Engineer: The surface this nanobody covers is a mostly helical patch on the calponin-homology domain of human Cytospin-B, where hydrophobic side chains lie beside glutamates and a neighboring loop.

The target sequence is: GSKRNALLKWCQKKTQGYANIDITNFSSSWSDGLAFCALLHTYLPAHIPYQELNSQEKKRNLLLAFEAAESVGIKPSLELSEMLYTDRPDWQSVMQYVAQIYKYFE

The starting nanobody is: EVKLVESGGGLVQPGGSLRLSCAASGFDFSLSKMGWYRQTPGKQRDLVADIFYMGTTNYGDSVKGRFTISRDNTKNTVYLQMNSLKPEDTAVYYCAAREFGEGSYGYWGQGTQVTVSS

Co-folded model of the target and the binder:
């Protein structure tokens, strides 16, 4: 609904200028982990070497993002296996985690 | 069965060095946050250092610059390099593990004694 669209628009605006991402949904847009890394890099640039990241390294990207968030107290509501199992992870689970990030920083 | 086995403790003079090791088994070490805590008699365990699964480290104020935590995921082992040791570093040192997604450390070793004395 309107909360999903507002959160998606916030993600797009927050990550303007970041290479190799195209945030259009809460599923496939997040599967390689770069969108999480970009979003968290805007708040925690020292934790994420964004310029060195490779879209092919999905597991590494996800773990870097999860670690960065966890270092400030945002515990992952997503499981690594849920993200790696498919190129279209559950959108509600992804949105819930992104909302945690939003709530913590905003 | 989860096991965390600390080693490398002992008696050392002030200014000396020790390297502690913690060998882990029975859980997914590569997806776990690992930590070293220390305890003196009658006091609570204090954080010495911890290290996340991707390598981000955190240190207690009293050990910053002197101690270094590291991990080797191929050996399921976490290390604590302790340099410039002081008498106040005397304690039992415990290895601890927190699996991915958990809120607190759920696994603890039996501890290794470090004594810094002239």
């Amino acid at each position: 609904g309107s909360k999903r669209n507002a959160l998606l628009k916030w993600c797009q605006k927050k990550t303007q200028g970041y290479a190799n991402i195209d945030i259009t949904n809460f599923s496939s847009s997040w599967s390689d982990g770069l969108a999480f890394c970009a979003l968290l890099h805007t708040y925690l640039p020292a934790h994420i070497p964004y310029q060195e990241l490779n879209s092919q390294e999905k597991k590494r990207n996800l773990l870097l993002a999860f670690e960065a968030a966890e270092s400030v107290g945002i515990k992952p509501s997503l499981e690594l296996s849920e993200m790696l199992y498919t190129d279209r992870p559950d959108w509600q689970s992804v949105m819930q985690y992104v909302a945690q990030i939003y709530k913590y920083f905003e | 069965e989860v096991k965390l086995v600390e080693s490398g403790g002992g008696l050392v003079q002030p200014g000396g060095s020790l390297r502690l090791s913690c060998a882990a088994s029975g859980f997914d070490f590569s997806l776990s946050k690992m930590g070293w805590y220390r305890q003196t008699p009658g006091k609570q365990r204090d954080l010495v250092a911890d290290i996340f699964y991707m390598g981000t480290t955190n240190y207690g104020d009293s050990v910053k610059g002197r101690f270094t935590i590291s991990r080797d995921n191929t050996k399921n082992t976490v290390y604590l390099q302790m340099n410039s040791l002081k008498p106040e570093d005397t304690a039992v040192y415990y290895c601890a593990a927190r699996e991915f997604g958990e809120g607190s450390y759920g696994y603890w070793g039996q501890g290794t004694q470090v004594t810094v004395s002239s």

Analyst: Every structure and change in binding here is computed rather than measured. Numbering runs sequentially along each chain, with no antibody scheme. Each mutant is compared with the current lead, initially the starting nanobody.

Engineer: In the binder's CDR2, Y53 rests against target L63 and E67 and hydrogen-bonds to E70 and the E67 backbone. Y53->A leaves binding about equal: true or false?

Analyst: False; predicted binding is far worse, and no reliable pose emerges. Alanine removes both ring and hydroxyl, probably sacrificing packing and polar contact together.

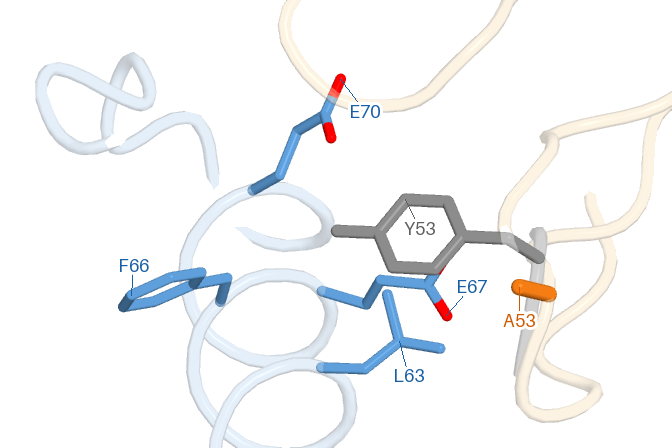
Y53->A near target L63, F66, E67 and E70, with the old side chain gray, the new one orange and target residues blue. These views use one predicted model apiece and draw its polar contacts as dashes; the discussion ignores those that don't recur across predictions.

Engineer: Its neighbor F52 touches target E67, E70 and S71. F52->H: keep or toss?

Analyst: Toss; modelled binding worsens sharply, and the binder's placement becomes uncertain. A smaller, more polar ring may cover this stretch of helix poorly.

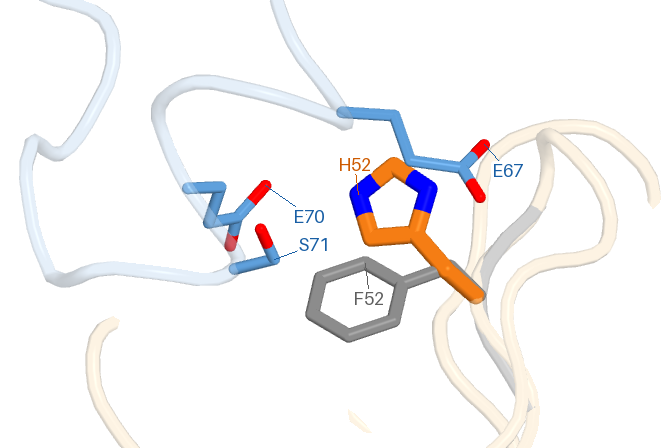
F52->H laid onto the current lead's pose, beside target E67, E70 and S71.

Engineer: In CDR3, F100 lies against target F66 and P76. Would F100->L strengthen the grip?

Analyst: No, the predicted grip is much weaker, with no dependable pose. Leucine is still hydrophobic, so reach or shape may matter here.

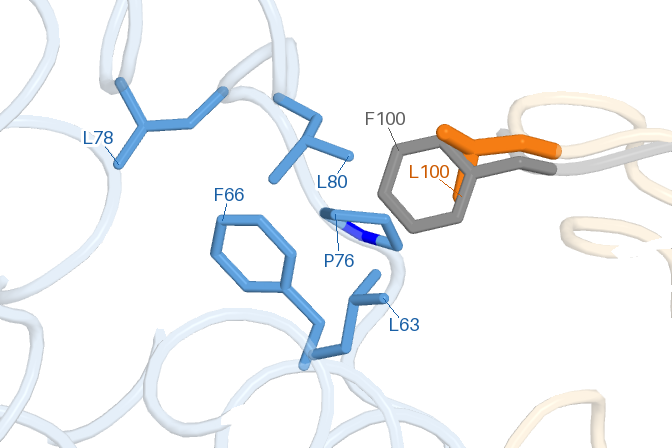
F100->L overlaid on the current lead's pose, near target F66, P76 and L78.

Engineer: F52->L/F100->V replaces both the ring against target E67, E70 and S71 and the ring against F66 and P76. Is it true that binding stays about equal?

Analyst: No, it is predicted to be worse. Smaller side chains may leave gaps, but without a trustworthy pose or either mutation alone, the loss cannot be apportioned.

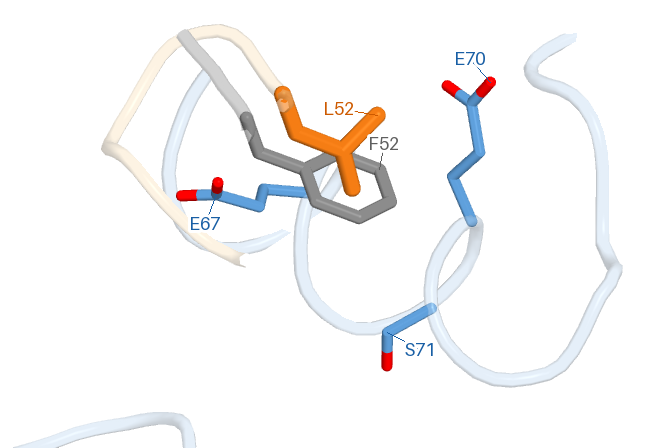
The F52->L mutation with target E67, E70 and S71.

Engineer: In CDR1, L31 contacts target L63. Do we keep L31->T or toss it?

Analyst: Keep; computed binding improves, and this becomes the current lead. Threonine still touches L63, so the contacts don't explain the gain. A smaller, partly polar residue may suit this spot.

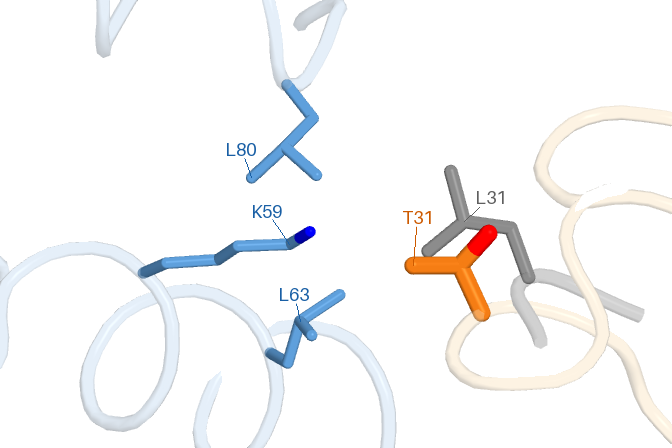
L31->T beside target K59, L63 and L80.

Engineer: With T31 now against target L63, would T31->E tighten the hold?

Analyst: No, it greatly weakens the predicted hold. Glutamate forms a salt bridge with target K59 and touches L80, but leaves L63. The charge pair may not repay that loss and the cost of shedding water.

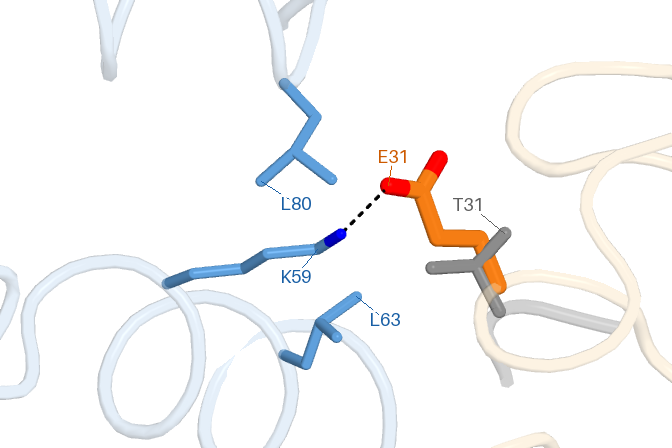
T31->E with target K59, L63 and L80.

Engineer: In CDR2, M54 nestles against target L63, L64 and E67, and its backbone hydrogen-bonds to E67. M54->Y binds about as well as the current lead: true or false?

Analyst: False; it is expected to bind far worse and has no convincing pose. A broad, rigid ring may not fit where flexible methionine does.

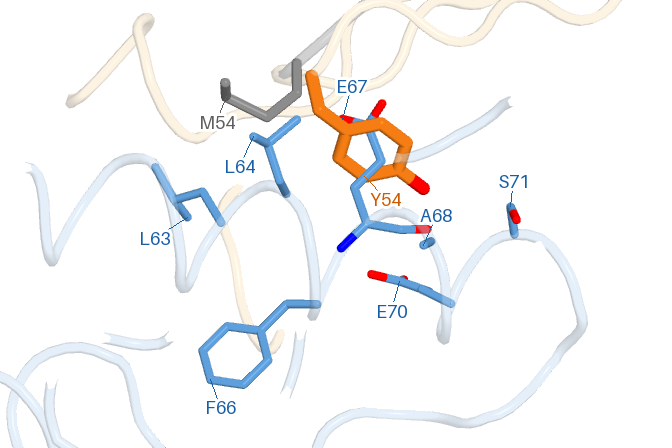
M54->Y laid onto the current lead's pose, near target L63, L64 and E67.

Engineer: M54->F puts a ring without the hydroxyl at that same contact with L63, L64 and E67. Keep or toss?

Analyst: Toss; predicted binding falls steeply, again with an uncertain pose. That suggests tyrosine's hydroxyl is not the main difficulty.

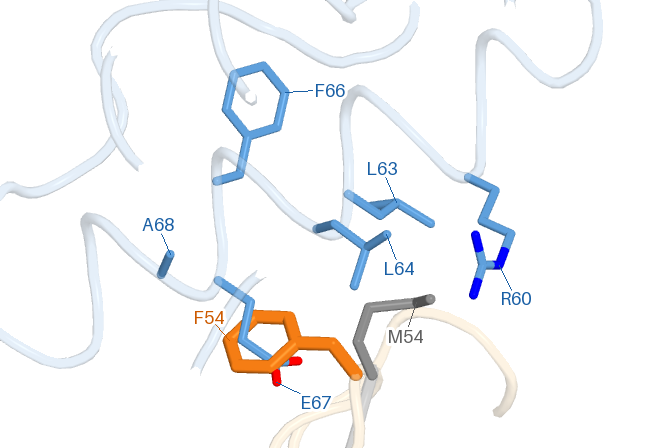
M54->F overlaid on the current lead's pose, near target R60, L63, L64 and E67.

Engineer: T56 in CDR2 touches target E67 and hydrogen-bonds to it through both side chain and backbone. Would T56->L strengthen binding?

Analyst: Yes, modelled binding strengthens, so L56 joins T31 in the current lead. Those hydrogen bonds disappear, but leucine lies against target H47 as well as E67. The broader packing plausibly outweighs them.

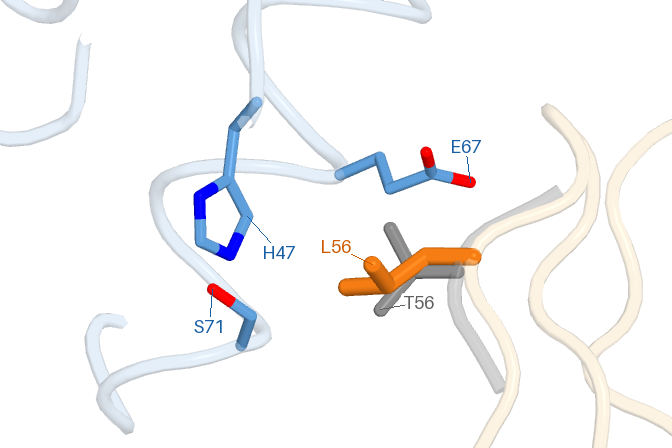
T56->L beside target H47, E67 and S71.

Engineer: Back to binder M54, against L63, L64 and E67. My claim is that M54->I binds about equally. True or false?

Analyst: True, the predictions are about level, and the current lead retains methionine. Isoleucine preserves those contacts and reaches target R60. Elsewhere, binder T31 meets target L80, and the backbone hydrogen bonds around E67 rearrange. Isoleucine seems to fit, though its added contacts bring no clear benefit.

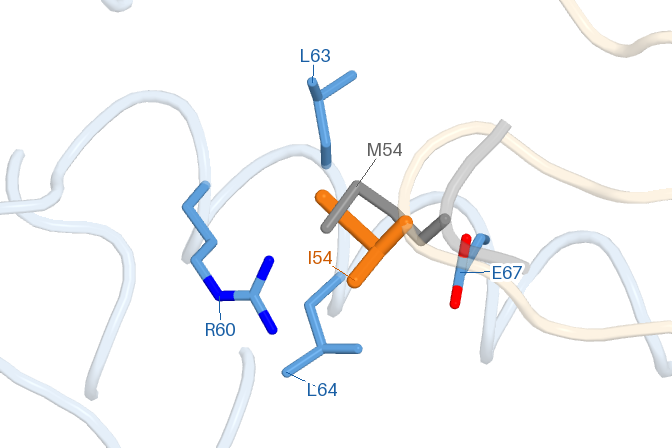
M54->I with target R60, L63, L64 and E67.

Engineer: M54->E brings a charge to that same L63, L64 and E67 patch. Keep it or toss it?

Analyst: Toss; computed binding worsens. Glutamate retains the contacts and adds a salt bridge to target R60, while binder G55 loses its backbone hydrogen bond to E67. An acid beside leucines and another acid probably costs more than the bridge returns.

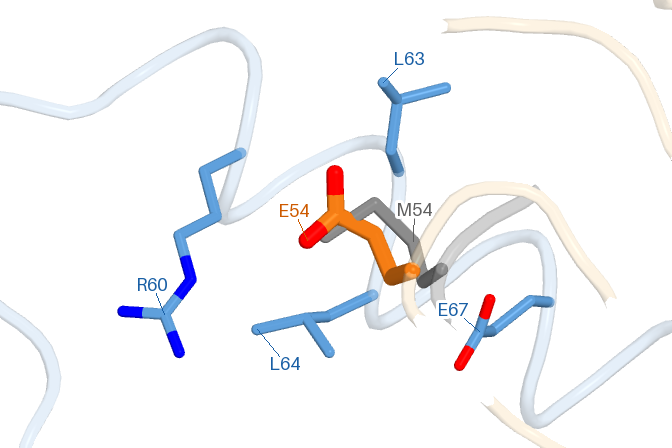
M54->E among target R60, L63, L64 and E67.

Engineer: G101 in CDR3 only grazes target P76. Would G101->I improve the grip?

Analyst: No, the grip is predicted to be far weaker, although isoleucine settles against target P76 and E79. The contacts don't account for that; perhaps the loop needs glycine's backbone freedom.

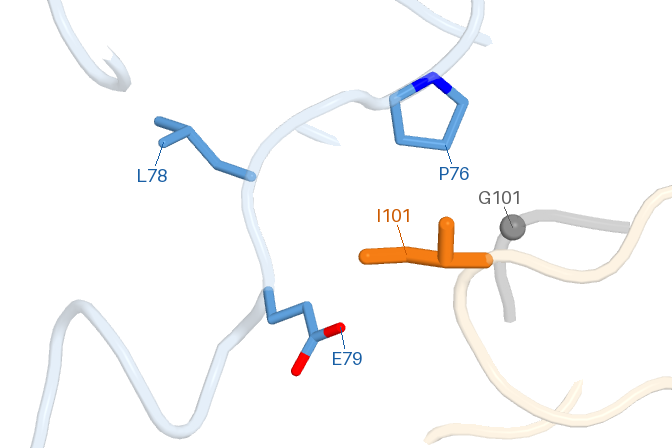
G101->I near target P76, L78 and E79.

Engineer: M54->L keeps a hydrophobic residue where methionine meets L63, L64 and E67. About equal binding, true or false?

Analyst: False; modelled binding is far worse, with no reliable pose. Since isoleucine is tolerated, the position of the branch may matter more than hydrophobicity alone.

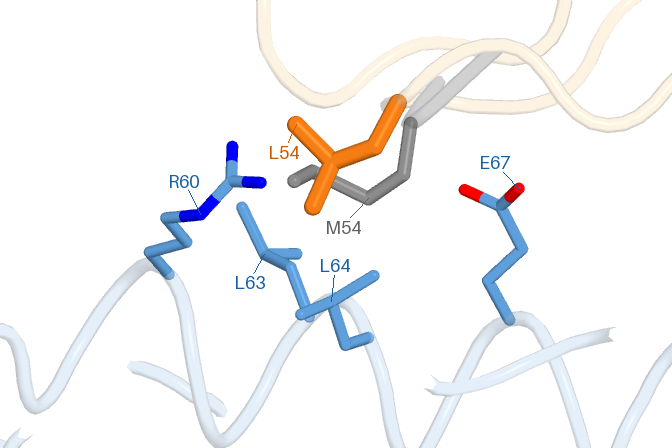
M54->L beside target R60, L63, L64 and E67.

Engineer: Binder Y53 now touches target L63, F66 and E67, still hydrogen-bonding to E70 and the E67 backbone. Y53->F: keep or toss?

Analyst: Toss; predicted binding drops heavily, and the pose is unresolved. Only the hydroxyl is removed, which suggests that its hydrogen bonding helps anchor the ring.

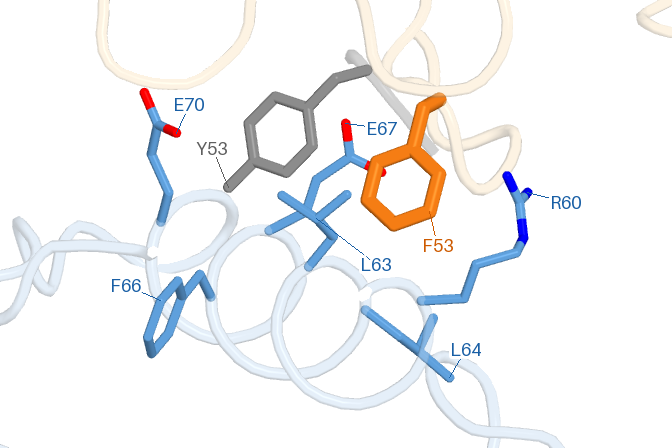
Y53->F with target L63, F66, E67 and E70.

Engineer: In CDR3, F100 rests on target F66 and P76, while G103 just brushes K75. Would F100->M/G103->D strengthen the hold?

Analyst: Yes, the predicted hold strengthens, and both enter the current lead. M100 keeps the F66 and P76 contacts, while D103 still only skims K75, without a salt bridge. Binder Y53 gains a hydrogen bond to the target F66 backbone, and the binder's G101 backbone gains one to E70. The loop may seat better, but neither mutation can be credited alone.

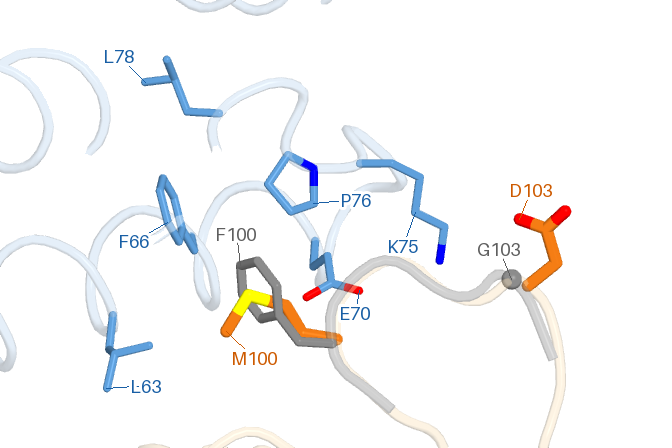
F100->M/G103->D near target F66, E70, K75 and P76.

Engineer: Binder L56 touches target H47 and E67, and R98 in CDR3 forms a salt bridge with target E70. L56->G/R98->E leaves binding about unchanged: true or false?

Analyst: False; it is expected to be much worse, with no dependable placement. Glycine gives up side-chain packing and glutamate could repel E70, though their shares cannot be separated.

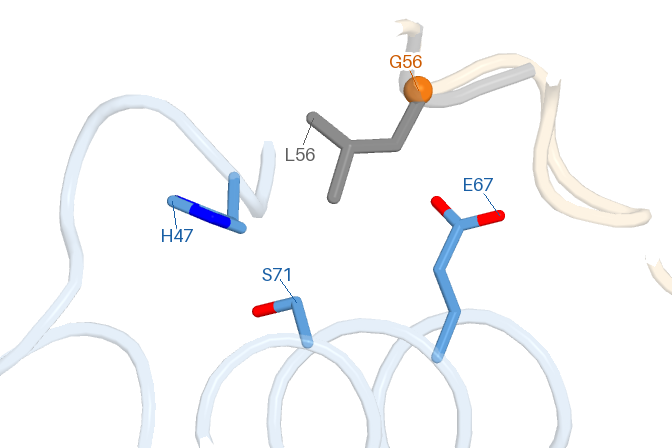
The L56->G mutation laid onto the current lead's pose, with target H47, E67 and S71.

Engineer: M54->Y/D103->G changes the methionine on target L63, L64 and E67 and the aspartate that grazes K75. Keep or toss?

Analyst: Toss; computed binding is far poorer and the pose uncertain. That agrees with M54->Y alone, so it says little about D103.

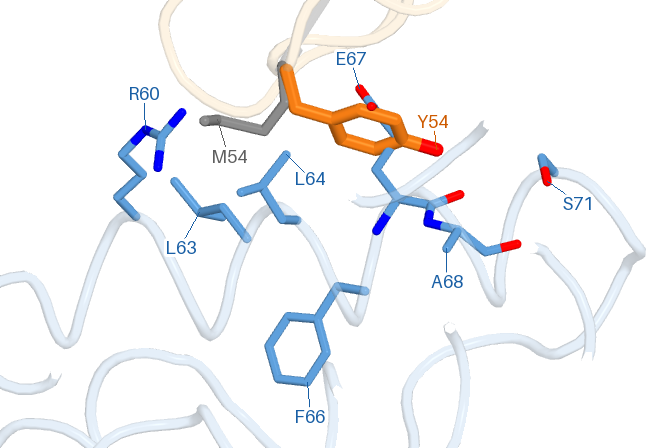
The M54->Y mutation overlaid on the current lead's pose, near target R60, L63, L64 and E67.

Engineer: Would M54->R, a positive charge where methionine meets L63, L64 and E67, give a firmer grip?

Analyst: No, the modelled grip weakens greatly, and no credible pose emerges. Although E67 is acidic, arginine may be too long and polar for the leucines, and target R60 could repel it.

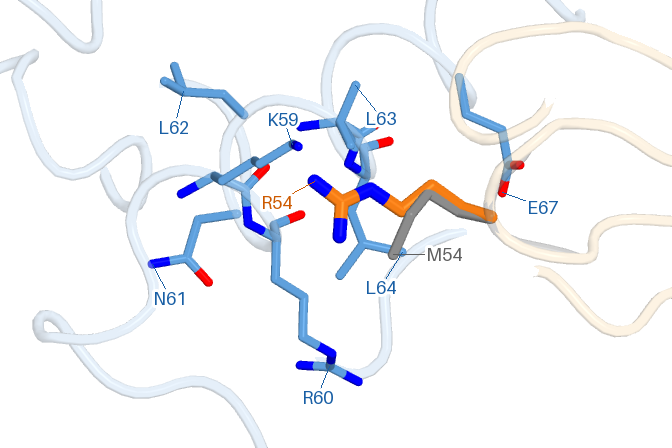
M54->R laid onto the current lead's pose, beside target R60, L63, L64 and E67.

Engineer: L56->T restores threonine where leucine contacts target H47 and E67. The two bind about equally: true or false?

Analyst: False; the mutant is predicted to bind far worse. Threonine touches and hydrogen-bonds to E67 but misses H47. Binder M100 also loses target F66, and G101 loses its bond to E70, so leucine in CDR2 may help seat CDR3 as well.

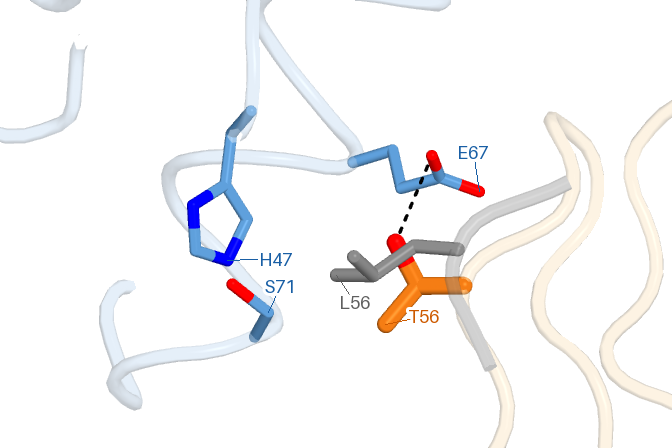
L56->T with target H47, E67 and S71.

Engineer: Which design comes out best overall?

Analyst: The one carrying L31->T/T56->L/F100->M/G103->D. It is predicted to bind far better than the start, with moderate confidence in the modelled interface.

Its sequence is: EVKLVESGGGLVQPGGSLRLSCAASGFDFSTSKMGWYRQTPGKQRDLVADIFYMGLTNYGDSVKGRFTISRDNTKNTVYLQMNSLKPEDTAVYYCAAREMGEDSYGYWGQGTQVTVSS

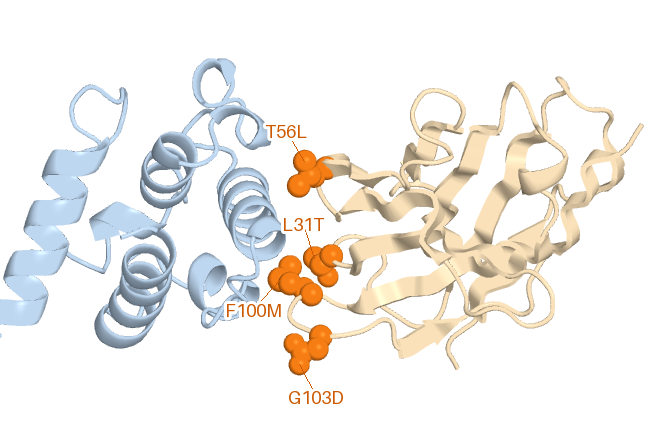
The final complex, with the target pale blue, the binder pale orange and side chains that differ from the start as orange spheres.

Engineer: So what does this target want from a binder?

Analyst: The predictions favor CDR2 fitted closely against the target helix from L63 to S71. They prefer phenylalanine at binder position 52 and tyrosine, hydroxyl included, at 53. At 54, methionine or isoleucine suits target L63 and L64, while the backbone at 54 and 55 hydrogen-bonds to E67. At 56, leucine reaching target H47 is favored over threonine despite threonine's hydrogen bonding.

Around that core, they favor threonine at binder position 31, and methionine at 100 against target F66 and P76, with the caveat that its gain is seen only alongside D103. Glycine at 101 and arginine at 98 both engage target E70, although R98 is never changed alone.

They disfavor rings, leucine or charges at 54, histidine at 52, alanine or phenylalanine at 53, glutamate at 31, leucine at 100 and isoleucine at 101. New salt bridges to target K59 or R60 come with weaker predicted binding, so this surface appears to reward well-fitted side chains and preserved bonds to E70 more than added charge pairs.